# Side-chain replacements in a nanobody against a DUF3105 protein

The target is a bacterial DUF3105 domain-containing protein.

Target sequence: MERDAGHERGSMLVQYNCRSYECGEDLVDKLTAVVSSYPPQVYLAPYPTMDAKIALAAPGKLLLLKAFDEDKIRGFIDANMDR

Starting nanobody, numbered sequentially along the chain: EVQLVESGGGLVQPGGSLRLSCAASGRTDRIYAMAWFRQAPGQEREFVAGIVWGGDFTLYADSVRGRFTNSRDNSKNTLYLQMNSLRAEDTAVYYCAAFRLRGGPEDGVPTEYNYWGQGTLVTVSS

Structure prediction before any mutation:
């Protein structure tokens, strides 16, 4: 999926696997809250067959997390949204 | 181990097109994403385009958006890059890269793609 909102810079994908991993009752809600605070080029989607619980993909960089960590998630997005 | 083999590079005039292929073999069962990077002489390697395997989400560098299309053939573990409207600035060695999830302790640290091909040269002559 490609996004181009005029002069949009960088795309970011946040994914989670709650089929293979225990996400508790609120992981998806917490991820949604973080992603919703960013422009629409930050996208949230499930990936129920990946061998990680949480993954973030930016152009050229990846971040894997075993648990929700708002500071690391925001830090990665902030660092990679500007290219 | 994952082996990546690029092909399709060559000489093309400005405005022309090329299609690059990257065949992945070996332990491809846990590939999370594959991508194209490029490096021109004297420049740092830069990201061009990538596909996350889940949902076929594609990411593009701004410099190629609208001109390059990334795609894959899941049955062959092959990544393609269709390059249209080529410009002299696209001249570079193009590398295929893959990120294979290894199940180890990679939590919380930004990381780069962990498998790389040998590269294929694309020359756009002015």
């Amino acid at each position: 999926m490609e996004r181009d909102a005029g002069h949009e810079r960088g795309s970011m994908l946040v994914q989670y696997n709650c089929r293979s991993y225990e996400c508790g009752e609120d992981l998806v809600d917490k991820l949604t809250a973080v992603v919703s605070s960013y422009p629409p080029q930050v996208y949230l989607a499930p990936y129920p067959t990946m061998d990680a619980k949480i993954a973030l993909a930016a152009p050229g960089k990846l971040l894997l997390l075993k648990a929700f960590d708002e500071d690391k998630i925001r830090g990665f997005i902030d660092a990679n949204m500007d290219r | 181990e994952v082996q990546l083999v690029e092909s399709g590079g060559g000489l093309v005039q400005p405005g022309g097109s090329l299609r690059l292929s990257c065949a992945a073999s070996g332990r491809t069962d846990r590939i999370y994403a594959m991508a194209w990077f490029r490096q021109a002489p004297g420049q740092e390697r830069e990201f061009v385009a990538g596909i996350v395997w889940g949902g076929d989400f594609t990411l593009y560098a701004d410099s190629v958006r609208g001109r390059f299309t990334n795609s894959r053939d899941n049955s062959k573990n092959t990544l393609y890059l269709q390059m249209n409207s080529l410009r002299a600035e696209d001249t570079a060695v193009y590398y295929c890269a893959a990120f294979r999830l290894r199940g180890g302790p990679e939590d919380g640290v930004p990381t780069e793609y962990n498998y790389w091909g040998q590269g294929t040269l694309v020359t756009v002559s002015s």

All structures and outcomes here are computed predictions, unverified by measurement.

## Y32->E

Is the Y32->E mutant predicted to bind more tightly than the starting design? No, far more weakly. The binder's Y32, in CDR1, hydrogen-bonds to target Q15 and lies against Y47, M50, A55 and L62. With glutamate, no reliable binding arrangement emerges, probably because a charge replaces a ring in largely nonpolar surroundings.

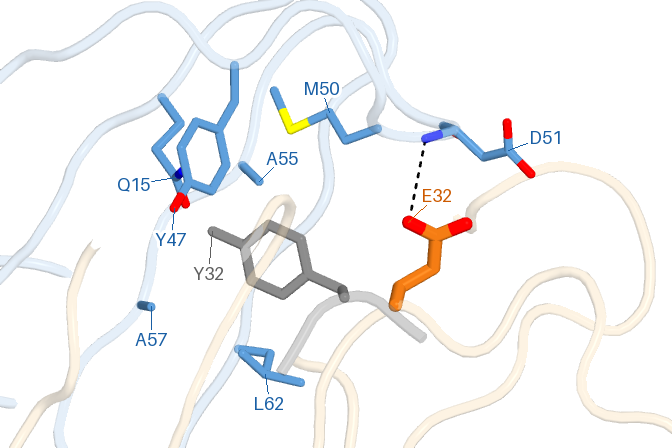
Y32->E near target Q15, Y47, M50 and L62, with the old side chain gray, the new one orange and target residues blue. These views use one predicted model apiece and draw its polar contacts as dashes; the discussion ignores those that don't recur across predictions.

## Y32->Q

How does Y32->Q compare with the starting design in predicted affinity? It falls short. Glutamine is neutral and can hydrogen-bond, yet the binder's position is again uncertain. Avoiding a charge is evidently not enough; the tyrosine ring itself seems to matter.

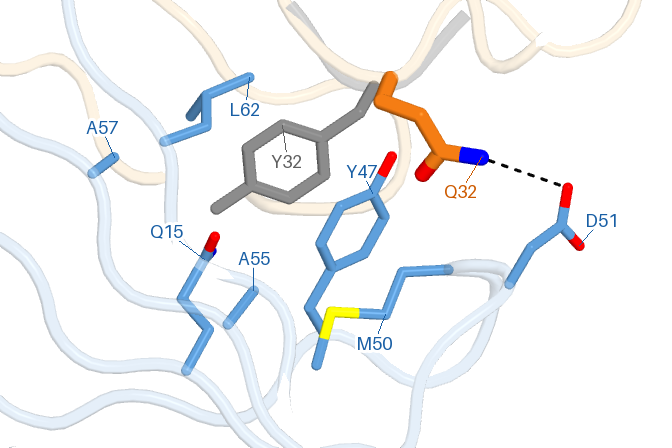
Y32->Q near target Q15, Y47, M50 and L62.

## D107->V

Is the binder improved by D107->V? It appears not; predicted binding hardly changes. In CDR3, D107 touches target L65 and K66 and hydrogen-bonds to the K66 backbone. Valine retains only the packing with K66, and the binder's E112 loses touch with target K61. The hydrogen bond looks dispensable, but the starting design stays.

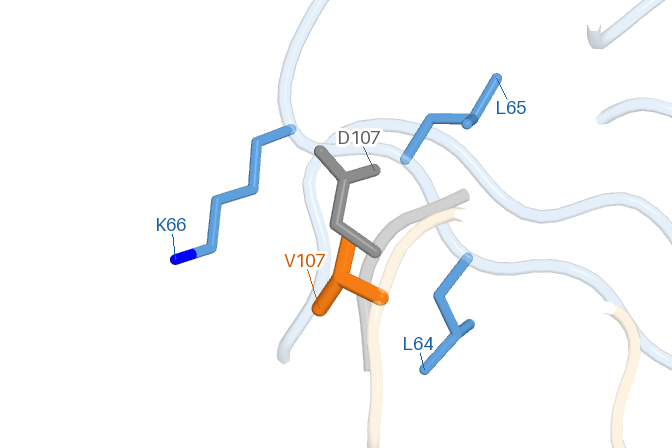
D107->V near target L64, L65 and K66.

## G54->K + L59->I + E106->F

Does G54->K + L59->I + E106->F weaken the binder? Yes, greatly, by prediction, and the mutant finds no convincing fit. In the starting CDR2, the G54 backbone hydrogen-bonds to target Q15 and Y47, while L59 rests on target S11, A57 and A58. The binder's E106, in CDR3, has no steady contact. Lysine may crowd a close backbone approach, but no single replacement can be blamed.

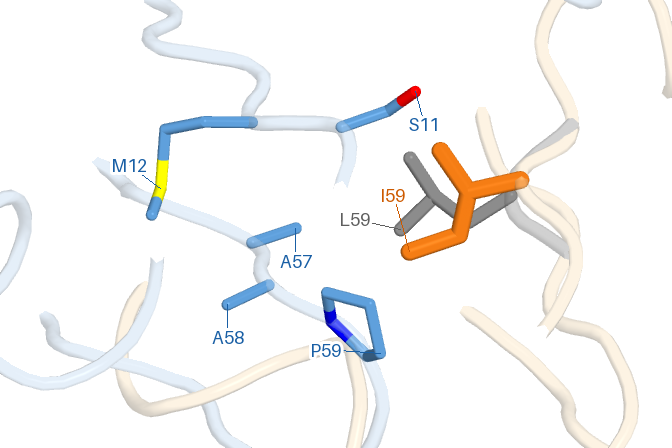
L59->I near target S11, A57 and A58, with the mutant laid onto the earlier design's pose.

## Y32->H + V52->L + T58->A

With Y32->H + V52->L + T58->A, is the binder expected to become less sticky? Yes, and its placement becomes doubtful. In CDR2, V52 ordinarily meets target L13 and Y47, while T58 makes no lasting contact. Trading Y32 for a smaller, more polar ring is a plausible cause, given the earlier mutants, though the other replacements may contribute.

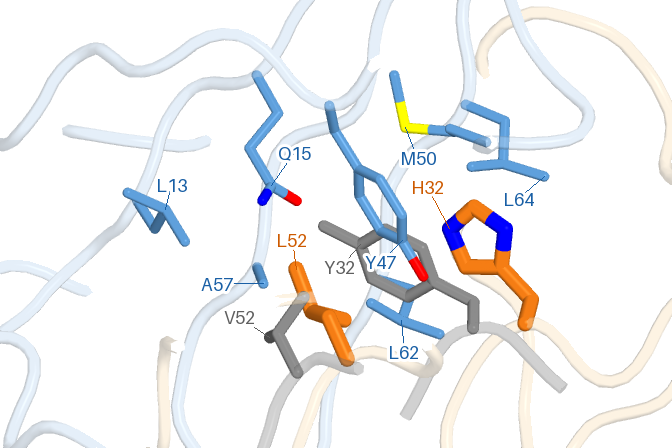
Y32->H and V52->L near target L13, Q15, Y47 and M50.

## G108->R

Does the G108->R mutant bind more tightly in the model? No, much more weakly, with no dependable arrangement. G108, in CDR3, forms a backbone-to-backbone hydrogen bond with target L64. Glycine's small size and flexibility probably permit that approach, and arginine would also bring positive charge near target K72.

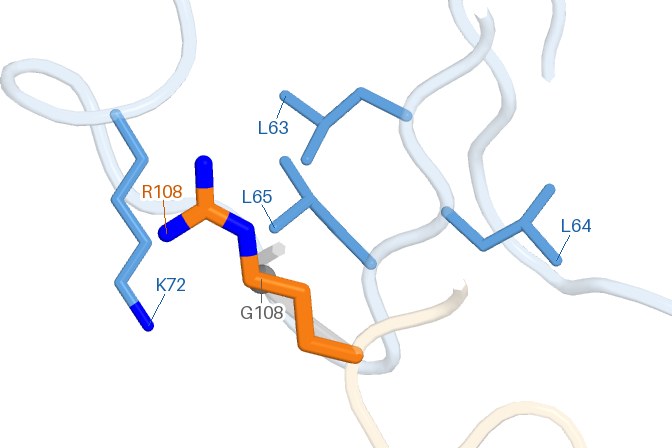
G108->R near target L64 and K72, with the mutant laid onto the earlier design's pose.

## E112->F

How does the predicted affinity of E112->F compare with the starting design's? It falls far short. E112, in CDR3, lies against target K61, whereas the phenylalanine mutant cannot be placed with confidence. A bulky, uncharged ring is probably a poor neighbor for this lysine.

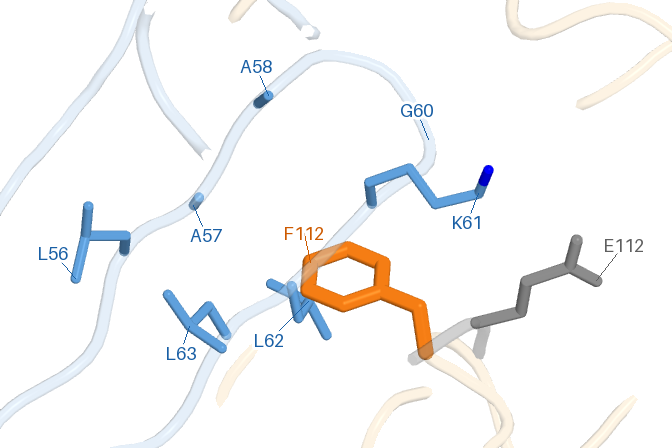
E112->F near target G60, K61 and L62, with the mutant laid onto the earlier design's pose.

## E112->D

Is the binder improved by E112->D? It appears so; predicted binding strengthens. Glutamate merely touches target K61, but aspartate forms a salt bridge with it. The shorter side chain seems to position the same charge better. This mutant becomes the best design so far.

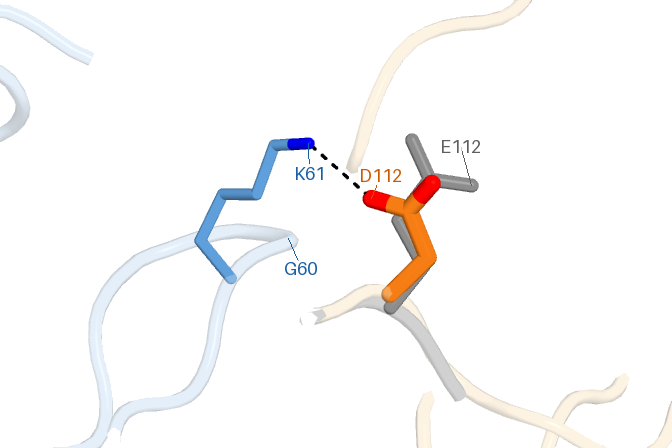
E112->D near target G60 and K61.

## W53->F

Does W53->F make for a weaker binder? No, a stronger one is predicted. In CDR2, tryptophan only grazes target Y47, and phenylalanine grazes Y47 and Q15, while the binder's V52 loses contact with Y47. These contacts do not explain the gain. F53 is carried forward alongside D112.

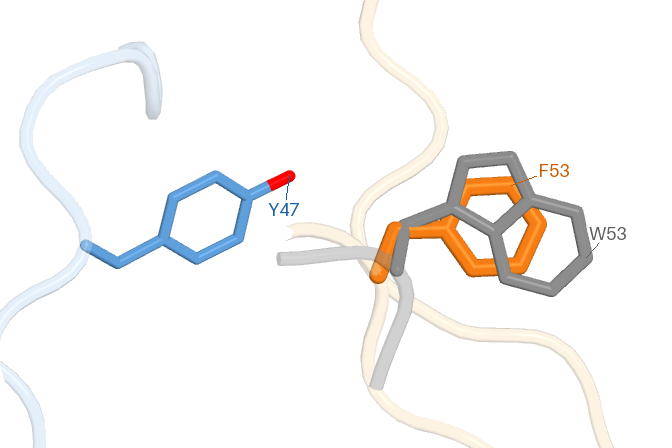
W53->F near target Y47.

## D107->P

With D107->P, does the modelled binder become less sticky? Yes, much less. Proline touches target L64 and K66, just as aspartate now does, so the contacts give no explanation. Since valine was tolerated, proline's constrained backbone is a likelier cause than the lost charge.

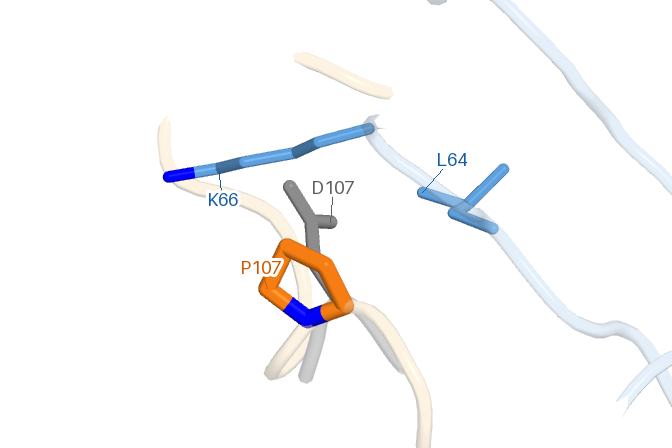
D107->P near target L64 and K66.

## G108->Y

Is G108->Y predicted to bind more tightly than the best design so far? No; binding is weaker. Tyrosine touches target L64, L65 and K66 but gives up glycine's backbone hydrogen bonds to L64 and K72. The binder's D107 also loses target K66, and its P110 loses target F76. As with arginine, bulk here seems to displace the loop.

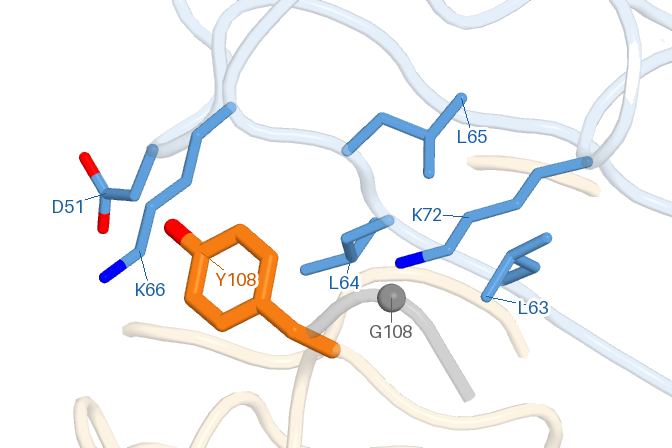
G108->Y near target L64, L65, K66 and K72.

## Y32->I + F53->W + G108->F

How does Y32->I + F53->W + G108->F compare with the best design so far? Its predicted affinity is far lower, and no clear fit emerges. The mutant removes the tyrosine that bonds to target Q15, restores the less favored tryptophan, and adds a ring where glycine approaches target L64. Each could hurt, but their effects cannot be separated.

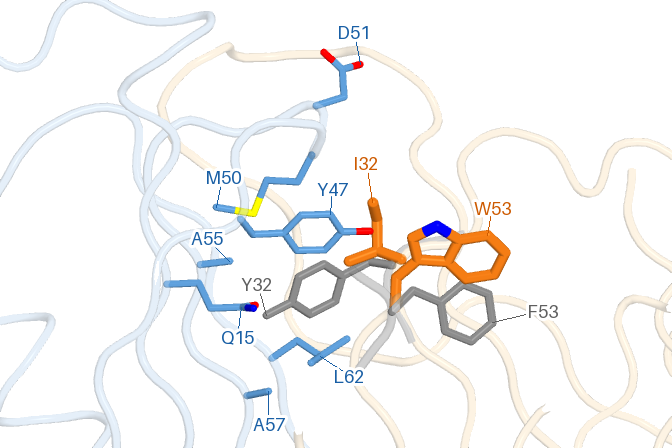
Y32->I and F53->W near target Q15, Y47 and M50, with the mutant laid onto the earlier design's pose.

## Y113->Q

Is the binder improved by Y113->Q? It appears not; predicted binding worsens sharply. Y113, in CDR3, covers target G60 and L62, and with glutamine the complex becomes uncertain. A broad ring probably suits the exposed glycine backbone and the leucine better than a flexible amide does.

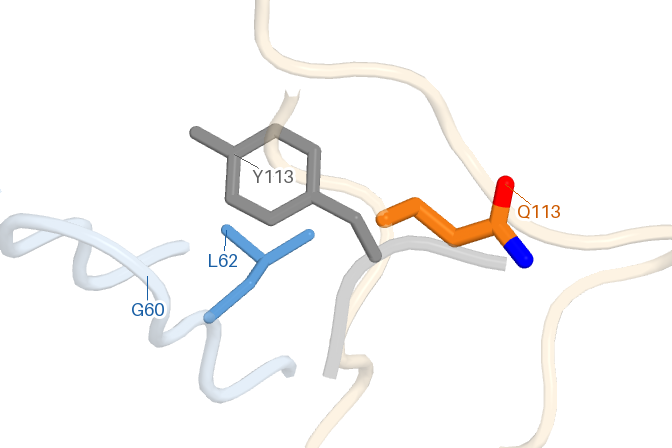
Y113->Q near target G60 and L62.

## Y113->H

Does Y113->H weaken the binder? Yes, the model predicts a large loss and offers no reliable placement. Histidine keeps a ring, but perhaps one too small and polar to cover target G60 and L62.

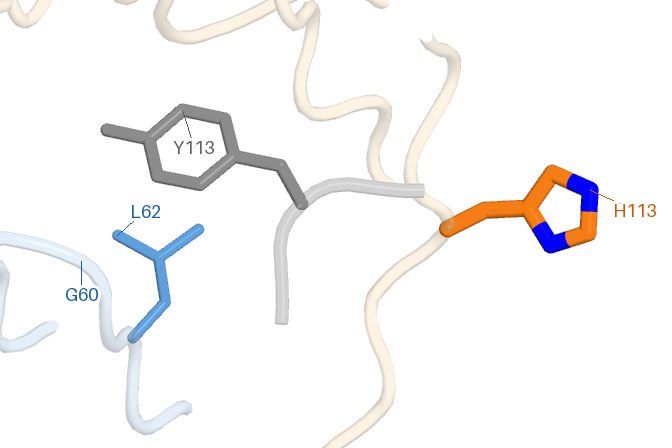
Y113->H near target G60 and L62, with the mutant laid onto the earlier design's pose.

## T58->P

With T58->P, is the binder expected to become less sticky? No, stickier. Threonine has no steady partner, whereas proline meets A5, G6 and H7 in the target's N-terminal loop. The binder's F53, F57 and Y60 gain contacts with target Y47, M12 and H7 respectively, although its P110 loses target L63 and its Y113 loses G60. Proline may stiffen this end of CDR2 and give the target loop a surface to rest on. P58 is kept.

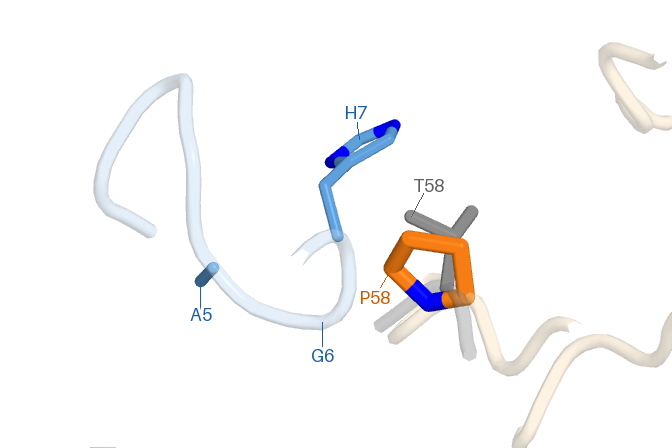
T58->P near target A5, G6 and H7.

## R102->Y + G103->S + D107->V

Is R102->Y + G103->S + D107->V predicted to bind more tightly? No, far more weakly. Within CDR3, position 102 has no steady contact either way, and serine loses glycine's faint touch on target D51. Valine meets target L65 and K66, where aspartate now only brushes L64. The binder's F57 also loses target A5, G6 and M12. Valine alone was neutral in the starting design, which casts suspicion on the other two replacements without proving it.

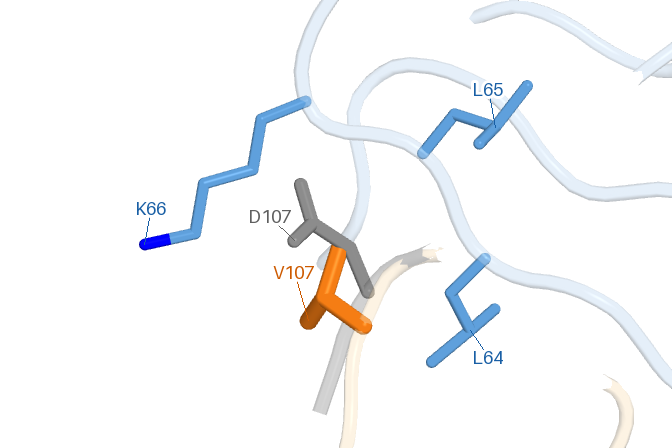
D107->V near target L64, L65 and K66.

## F53->L + L101->I + D107->E

How does F53->L + L101->I + D107->E compare with the best design so far? It outperforms it in predicted affinity. The longer glutamate lies along target L64 and K66 and forms a salt bridge with K66. L53 touches target Y47 less than phenylalanine does, and I101, in CDR3, keeps target D51 and L64 but loses M50 and A52. The binder's G54 regains a backbone hydrogen bond to target Y47, and Y113 returns to target G60. The salt bridge is an attractive explanation, but it is not tested alone. All three replacements are carried forward.

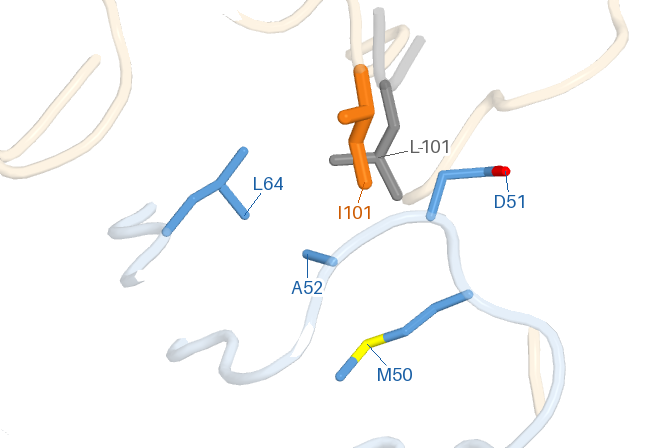
L101->I near target M50, D51, A52 and L64.

## L59->V

Is the binder improved by L59->V? It appears not; predicted binding worsens. Leucine reaches target A57 and A58, while valine touches only target P59. The binder's F57 also loses target A5, G6 and M12. The shorter side chain probably changes how CDR2 sits.

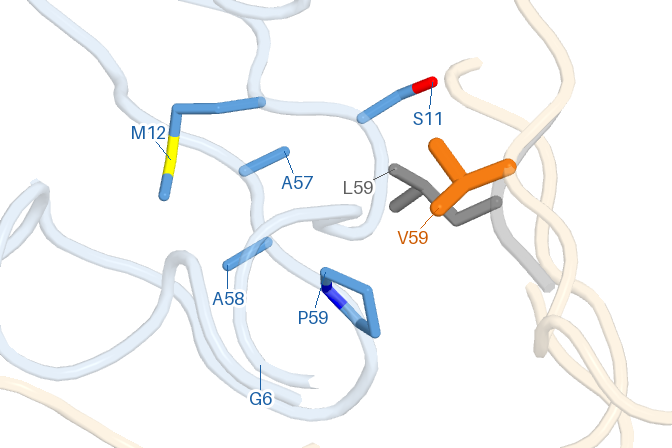
L59->V near target A57, A58 and P59.

## T111->P

Does T111->P make for a weaker binder? Yes, weaker binding is predicted. T111, in CDR3, makes a backbone-to-backbone hydrogen bond with target L62. Proline, which has no backbone NH, loses that bond while touching L62 and L64. The binder's G108 loses its bonds to target L64 and K72, and E107 slips off L64. New contacts from binder P58 to target A5 and binder L59 to target P59 apparently do not compensate.

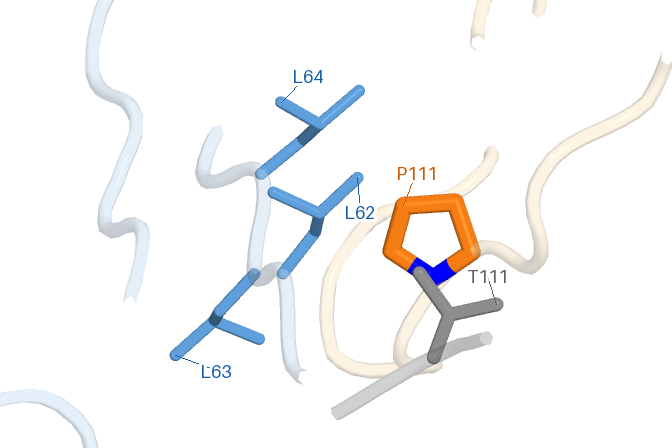
T111->P near target L62, L63 and L64.

## W53->L + T58->P + L101->I + D107->E + E112->D

The best design overall carries these five replacements. It is predicted to bind far better than the starting nanobody, with a confidently modelled interface.

Final sequence: EVQLVESGGGLVQPGGSLRLSCAASGRTDRIYAMAWFRQAPGQEREFVAGIVLGGDFPLYADSVRGRFTNSRDNSKNTLYLQMNSLRAEDTAVYYCAAFRIRGGPEEGVPTDYNYWGQGTLVTVSS

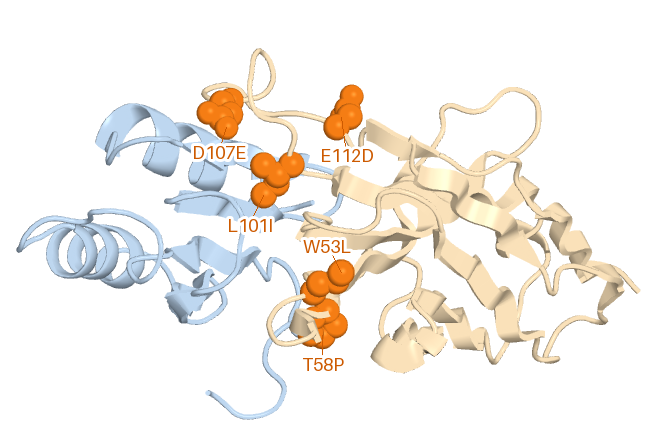
The final complex, with the target pale blue, the binder pale orange and side chains that differ from the start as orange spheres.

What does this target want from a binder? The predictions favor a CDR3 that pairs its backbone with the target's L62–L64 strand, using glycine at 108 and threonine at 111. They favor tyrosine at binder position 32, against target Q15, Y47 and M50, and at 113, over target G60 and L62. Acidic side chains of suitable length complement the target's lysines: aspartate at 112 for K61 and, less certainly, glutamate at 107 for K66.

In CDR2, the predictions favor a residue smaller than tryptophan at 53, proline at 58 against the target's N-terminal loop, and leucine at 59 against target A57 and A58. They argue against smaller polar replacements for either tyrosine, bulk at 108, phenylalanine at 112, and proline at 107 or 111.